# Nanobody substitutions against a CENP-V/GFA domain

The target was a CENP-V/GFA domain-containing protein from Halieaceae.

Target sequence: MSIRGQCRCGNLQLDWHCVDLSCTPRACQCDYCREHGTTWVSKSATRVEVRVHRPALHNVVRQGSGSADFHECAHCGQVLLVTATIDGVVYGALNAALLDNPAAPPARALDYAGQDAADKLARWQQNWCYPVCFAG

Starting nanobody, numbered sequentially like the target: QVQLVESGGGLVQPGGSLRLSCVDSRSISRYYTRNWYRQAPGKERELVAALVGIDIAYYADSVKGRFTISRDNAKNTVYLQMRDLKPEDTAVYYCNLILGRFAPDSPWGQGTQVTVSS

Computed backbone of the complex, before any changes:
Amino acid sequence: MSIRGQCRCGNLQLDWHCVDLSCTPRACQCDYCREHGTTWVSKSATRVEVRVHRPALHNVVRQGSGSADFHECAHCGQVLLVTATIDGVVYGALNAALLDNPAAPPARALDYAGQDAADKLARWQQNWCYPVCFAG
Amino acid sequence: QVQLVESGGGLVQPGGSLRLSCVDSRSISRYYTRNWYRQAPGKERELVAALVGIDIAYYADSVKGRFTISRDNAKNTVYLQMRDLKPEDTAVYYCNLILGRFAPDSPWGQGTQVTVSS
């Protein structure tokens, strides 16, 4: 079973190989995500396949400490997923608003104020999807 | 202002190799996508390769397996390593980067000429 997602124009698309339709989206508390209201969903050890139809318009932005890559479509402006490479493995969290998952529960806020960078990376390894694979 | 300077072109025999360089003199953008395009006389500019983030690379079918895009972040430089060059690779090569969320193109640089001639 897979959950599909895409940016508004369809340039960035993904298939999330997850059997749990009820994963709770989480509102990231970083300055960027708070300002934009972006919510993220993930499940450990679930594969994500990303397809890009117009690679010249696939952009990556790094936010905060520069630990994570935000994957944007430069045509429509939407951010489909965030990734981090940790020990050679690509982990990811998905923009819940762009997924075709009508069973998704409401997002809840995460408060990790005061958590240092090492704690953040360990949390991503524990909670984010992996592996994330890109294809053009 | 972002300033892109392409270099490394030249005249080369079929089967030869060249490495193109693109230097971003300001290197202040937090956007990480870098592209190589080319334009042959009488043809439209076409995407050759894109480097998205640290290591996600895309290639046009016509160059896949022969060209490699890479970067050196310490030098703010993106490279296009071209191997097994063919006459149809003759073109002016341009690098390009995405500067903003809704700004898909930066201003074009001067480009660097690659000529593959027997």

All structures and outcomes here were computed, not measured.

## The CDRs and the surface around target H58

Relative to the starting parent, Y58N was predicted to bind far worse. This CDR2 tyrosine had lain against target V52, P55, H58 and G136 and hydrogen-bonded to H58. The variant had no reliable pose, presumably because asparagine, though polar, is too short to cover that patch.

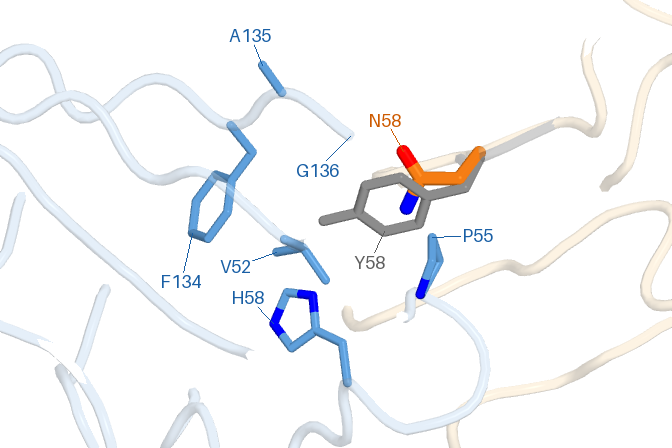
Y58N overlaid on the parent's pose near target V52, P55 and H58, with the old side chain gray, the new one orange and target residues blue. Here and below, any dashes link polar atoms that lie close in one sampled model; some don't hold up in repeat predictions, and the text doesn't count them.

Swapping in Y31K+T33I left the nanobody a much weaker binder in the prediction. In CDR1, Y31 had rested on target N59 and V61, while T33 hydrogen-bonded to target N59 and the H58 backbone. Isoleucine cannot make those side-chain bonds and lysine lacks a flat ring, so either could have contributed. No dependable pose emerged.

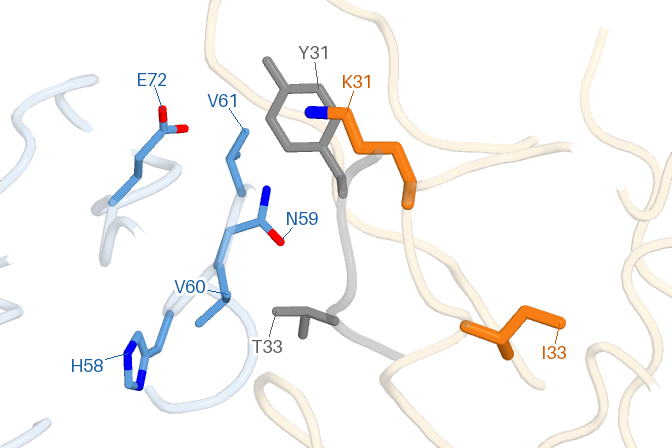
Y31K+T33I overlaid on the parent's pose beside target H58, N59 and V61.

Under F102Q, predicted binding was essentially unaffected. The CDR3 phenylalanine had covered target C76 and G77, whereas glutamine only grazed target A74, suggesting that the ring contributed little. The parent kept F102.

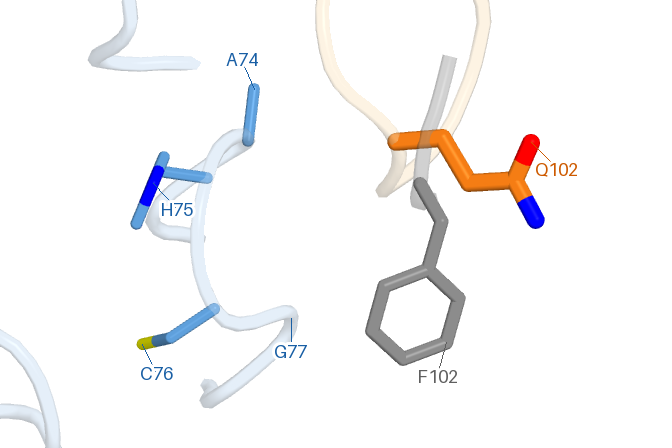
F102Q beside target A74, C76 and G77.

Compared with the parent, I56F was expected to bind far worse. The CDR2 isoleucine had leaned on target F134, and the variant could not be placed with confidence. Both side chains are hydrophobic, so the larger, rigid ring may simply not have fitted.

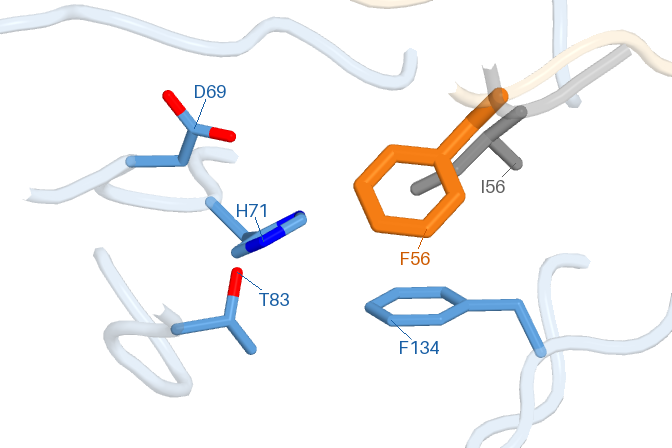
I56F near target D69, H71 and F134.

## CDR1, CDR2 and target R62

Introducing Y32F+T33N+L99I gave a stronger predicted binder, which became the parent. Nanobody Y32 had touched target R62 and made a backbone hydrogen bond with target V60; F32 held no consistent contact. N33 kept the threonine's bond to the target H58 backbone but lost its contacts with N59. CDR3 position 99 had no stable contact before or after. The contacts did not explain the gain, and no single substitution could be credited.

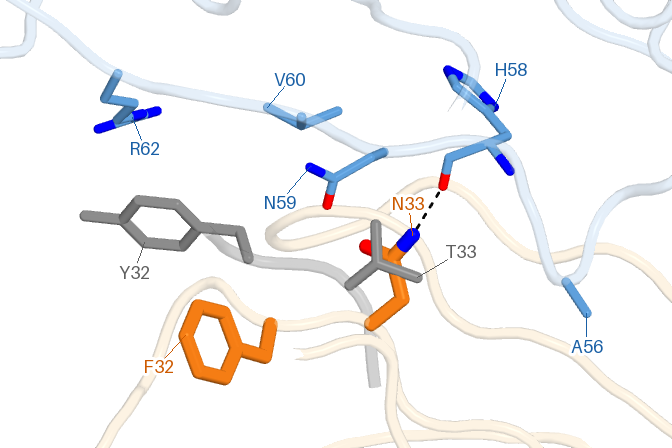
Y32F+T33N beside target H58, N59, V60 and R62.

With I54D, computed binding was far better. The CDR2 isoleucine had only brushed target R62, whereas aspartate formed a salt bridge with it. Nanobody F32 also regained the backbone bond to target V60. Pairing the arginine with an opposite charge probably drove the gain and may have steadied neighbouring CDR1. This variant became the parent.

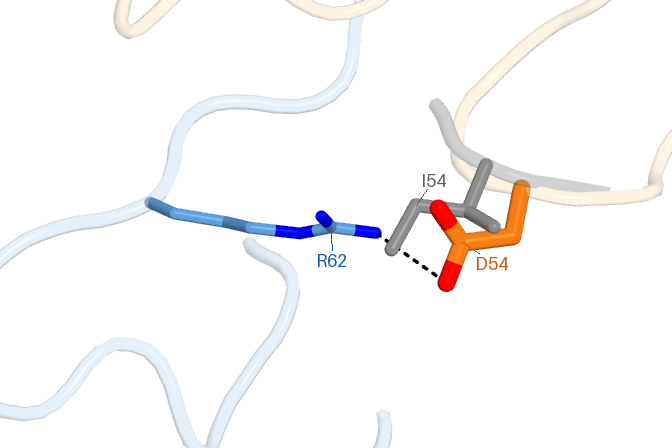
I54D beside target R62.

Against this parent, R30D+N35M was predicted to bind worse and was dropped. In CDR1, R30 had made a backbone hydrogen bond with target R62, but D30 had no lasting contact. M35 lay against target A56, as the asparagine had. A backbone bond needs no particular side chain, so aspartate may have shifted the loop, although methionine could share the blame.

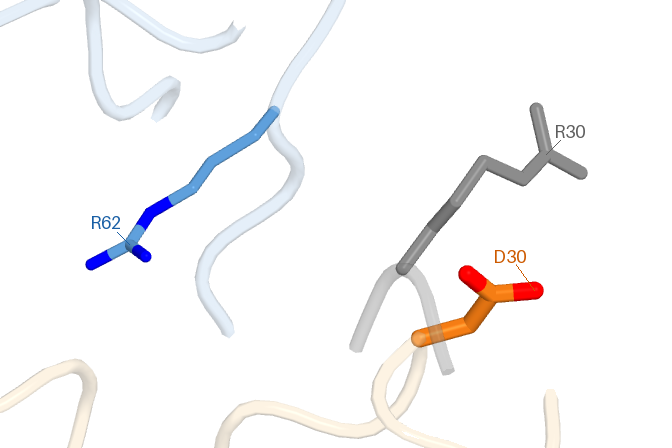
R30D beside target R62.

Swapping in Y31T+Y58N+F102L made for a much weaker predicted binder, with no trustworthy pose. In the parent, Y31 had covered target N59 and V61, Y58 the patch around target P55 and H58, and F102 target H75 through G77. All three rings were removed together, but Y58N had been very costly alone and may have been sufficient here.

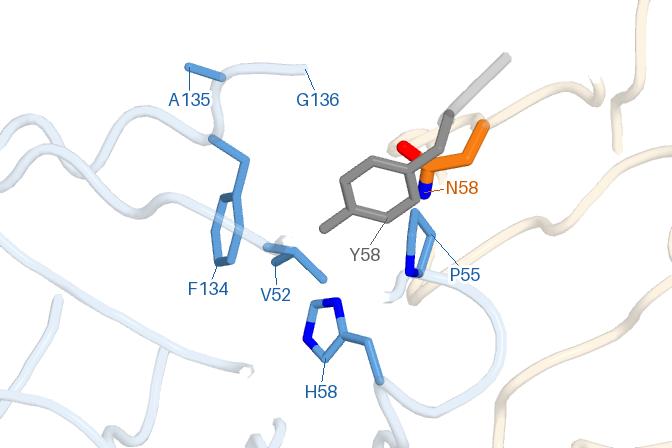
Y58N overlaid on the parent's pose near target V52, P55, H58 and A135.

## Along the target strand from H58 to V61

Under R30K+Y31F+V52I, modelled binding was far worse, although each substitution was conservative. K30 lacked the arginine's backbone bond to target R62 and only skimmed target V60 through Q63. F31 still met target N59 and V61, and I52 in CDR2 still met target H58 and V60. The contacts hardly accounted for so large a loss, and the three effects could not be separated.

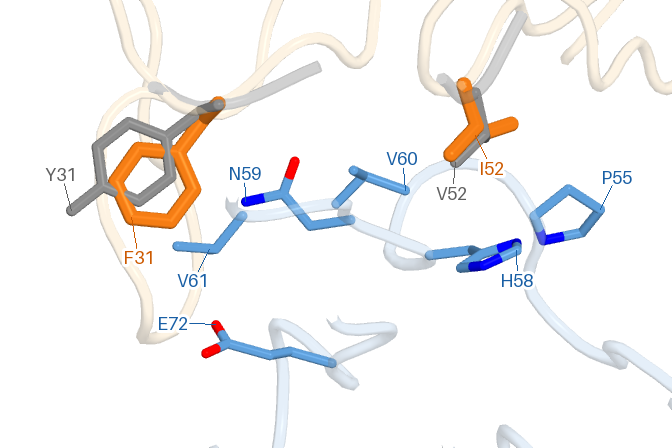
Y31F+V52I near target H58, N59, V60 and V61.

Relative to the parent, Y31V was expected to bind worse. Where tyrosine had packed against target N59 and V61, valine made only glancing contact with N59, V60 and V61. The short side chain probably could not replace the ring's broad surface.

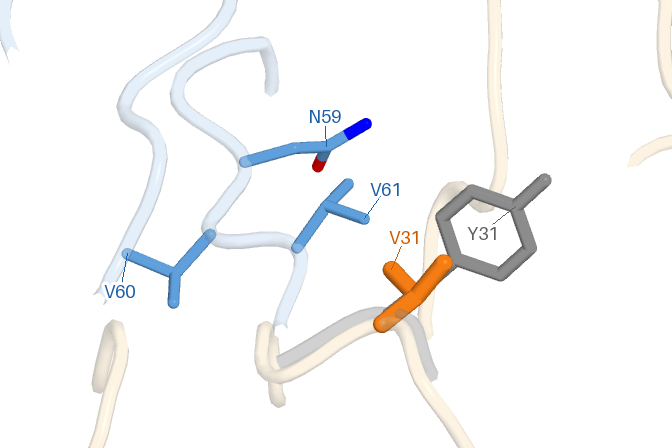
Y31V beside target N59, V60 and V61.

Putting in V52Y left a far weaker predicted binder. Tyrosine kept the nanobody valine's contacts with target H58 and V60 and added a hydrogen bond to the target P55 backbone, but its neighbours rearranged. Nanobody N35, A50 and Y58 lost contact with target A56, P55 and V52, respectively, while nanobody N33, L47 and F102 picked up target V60, P55 and A74. The ring seemed to disturb a snug fit, at a cost the new contacts did not repay.

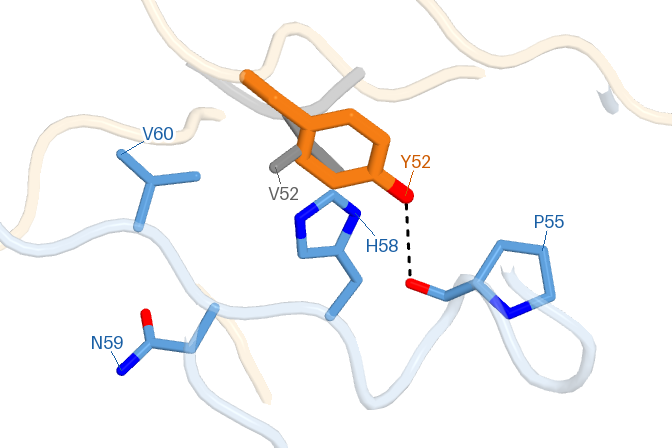
V52Y among target P55, H58 and V60.

With V52S, predicted binding was also far worse, and no convincing pose was found. Serine is smaller and more polar than valine and presumably left the space against target H58 and V60 poorly filled. Together with V52Y, this suggested a site selective for both size and hydrophobicity.

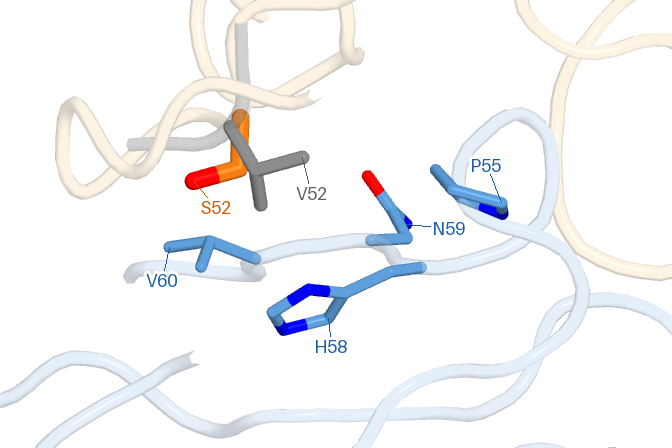
V52S overlaid on the parent's pose near target P55, H58 and V60.

## CDR3 and the opposite CDR1 and CDR2 contacts

Compared with the parent, F32Y+A103P was predicted to bind better, and both substitutions were carried forward. The restored nanobody Y32 lay against target V60 and R62 as phenylalanine had, though without the backbone bond to V60. CDR3 position 103 made no steady contact as alanine or proline. Elsewhere, framework Y37 and L47 gained contacts with target A56 and P55, respectively, and nanobody G100 gained a backbone hydrogen bond to target N59. Proline may have stiffened CDR3 in a useful shape, but its effect was not separated from the tyrosine's.

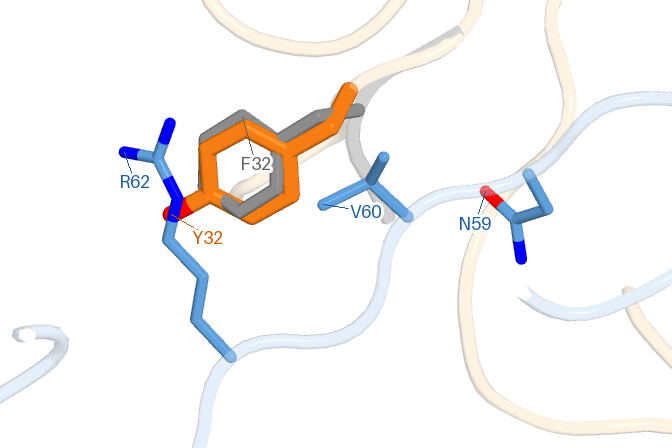
F32Y beside target N59, V60 and R62.

Swapping in V52Q+R101L produced a much weaker predicted binder with a shifted pose. Nanobody Q52 kept the contacts with target H58 and V60 and, like tyrosine there, hydrogen-bonded to the target P55 backbone. In CDR3, R101 had lain along target V61 and hydrogen-bonded to Q63; leucine barely reached target A74 and G77. Nanobody Y32, Y37 and Y58 also lost contact with target V60, A56 and A135, respectively. Crowding at position 52 or loss of the long, polar arginine could have moved the nanobody.

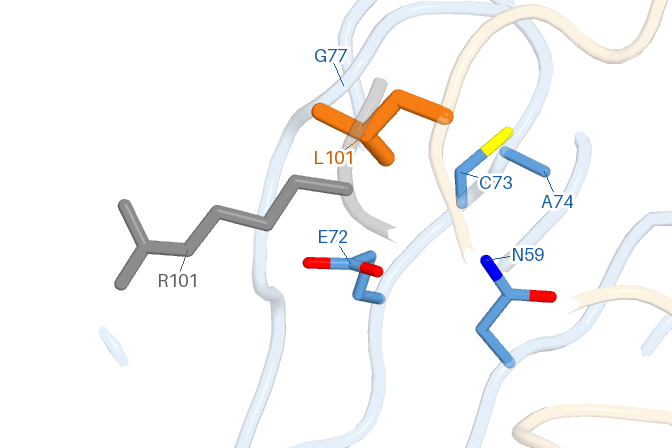
R101L near target N59, A74 and G77, with the parent overlaid on the new pose.

Under N35D+Y58F, computed binding was far worse, with no reliable pose, and the parent stood. Nanobody N35 had hydrogen-bonded to the target A56 backbone, and Y58 to target H58. Aspartate replaces a hydrogen-bond donor with a negative charge, while phenylalanine keeps the ring but lacks the hydroxyl. Either loss could have mattered.

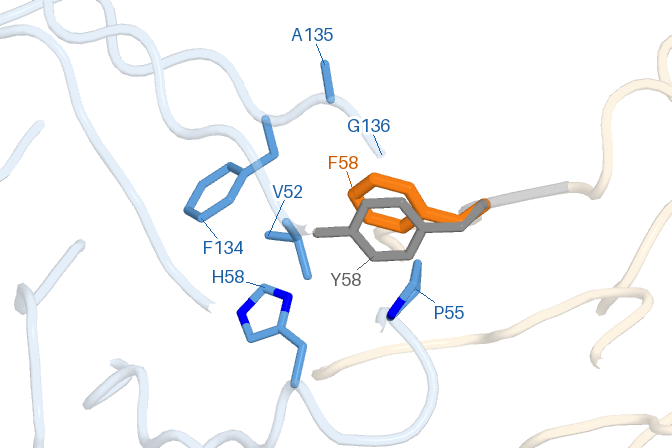
Y58F overlaid on the parent's pose near target V52, P55, H58 and A135.

## The interface as a whole

The best design carried T33N+I54D+L99I+A103P, with position 32 back at tyrosine. Its interface was modelled with confidence, and it was predicted to bind far better than the starting nanobody.

Final sequence: QVQLVESGGGLVQPGGSLRLSCVDSRSISRYYNRNWYRQAPGKERELVAALVGDDIAYYADSVKGRFTISRDNAKNTVYLQMRDLKPEDTAVYYCNLIIGRFPPDSPWGQGTQVTVSS

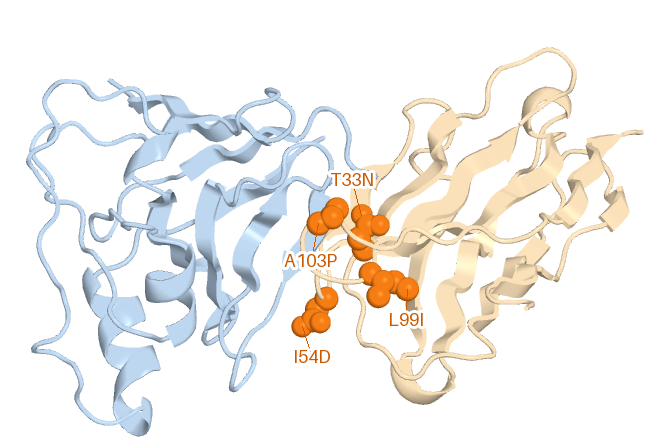
The final complex, with the target pale blue, the nanobody pale orange and side chains that differ from the start as orange spheres.

The predictions favored a close fit along target P55 through Q63, with CDR2 carrying the clearest preferences. These were aspartate at nanobody position 54 to pair with target R62, compact valine at 52 against target H58 and V60, isoleucine at 56 on target F134, and tyrosine at 58 to span target P55 and H58.

In CDR1, they favored tyrosine over valine at 31. Tyrosine at 32, asparagines at 33 and 35 bonding to the target backbone, and I99, R101 and P103 in CDR3 all belonged to the best design, but were tested only in combinations. Nanobody position 102 tolerated glutamine in the starting design.

The predictions argued against shrinking the tyrosines at nanobody positions 31 and 58, putting a ring at 52 or 56, or making 52 small and polar. An extra hydrogen bond did not make up for disturbed packing, and the one clear gain from a single substitution came from replacing a marginal hydrophobic contact with a complementary charge.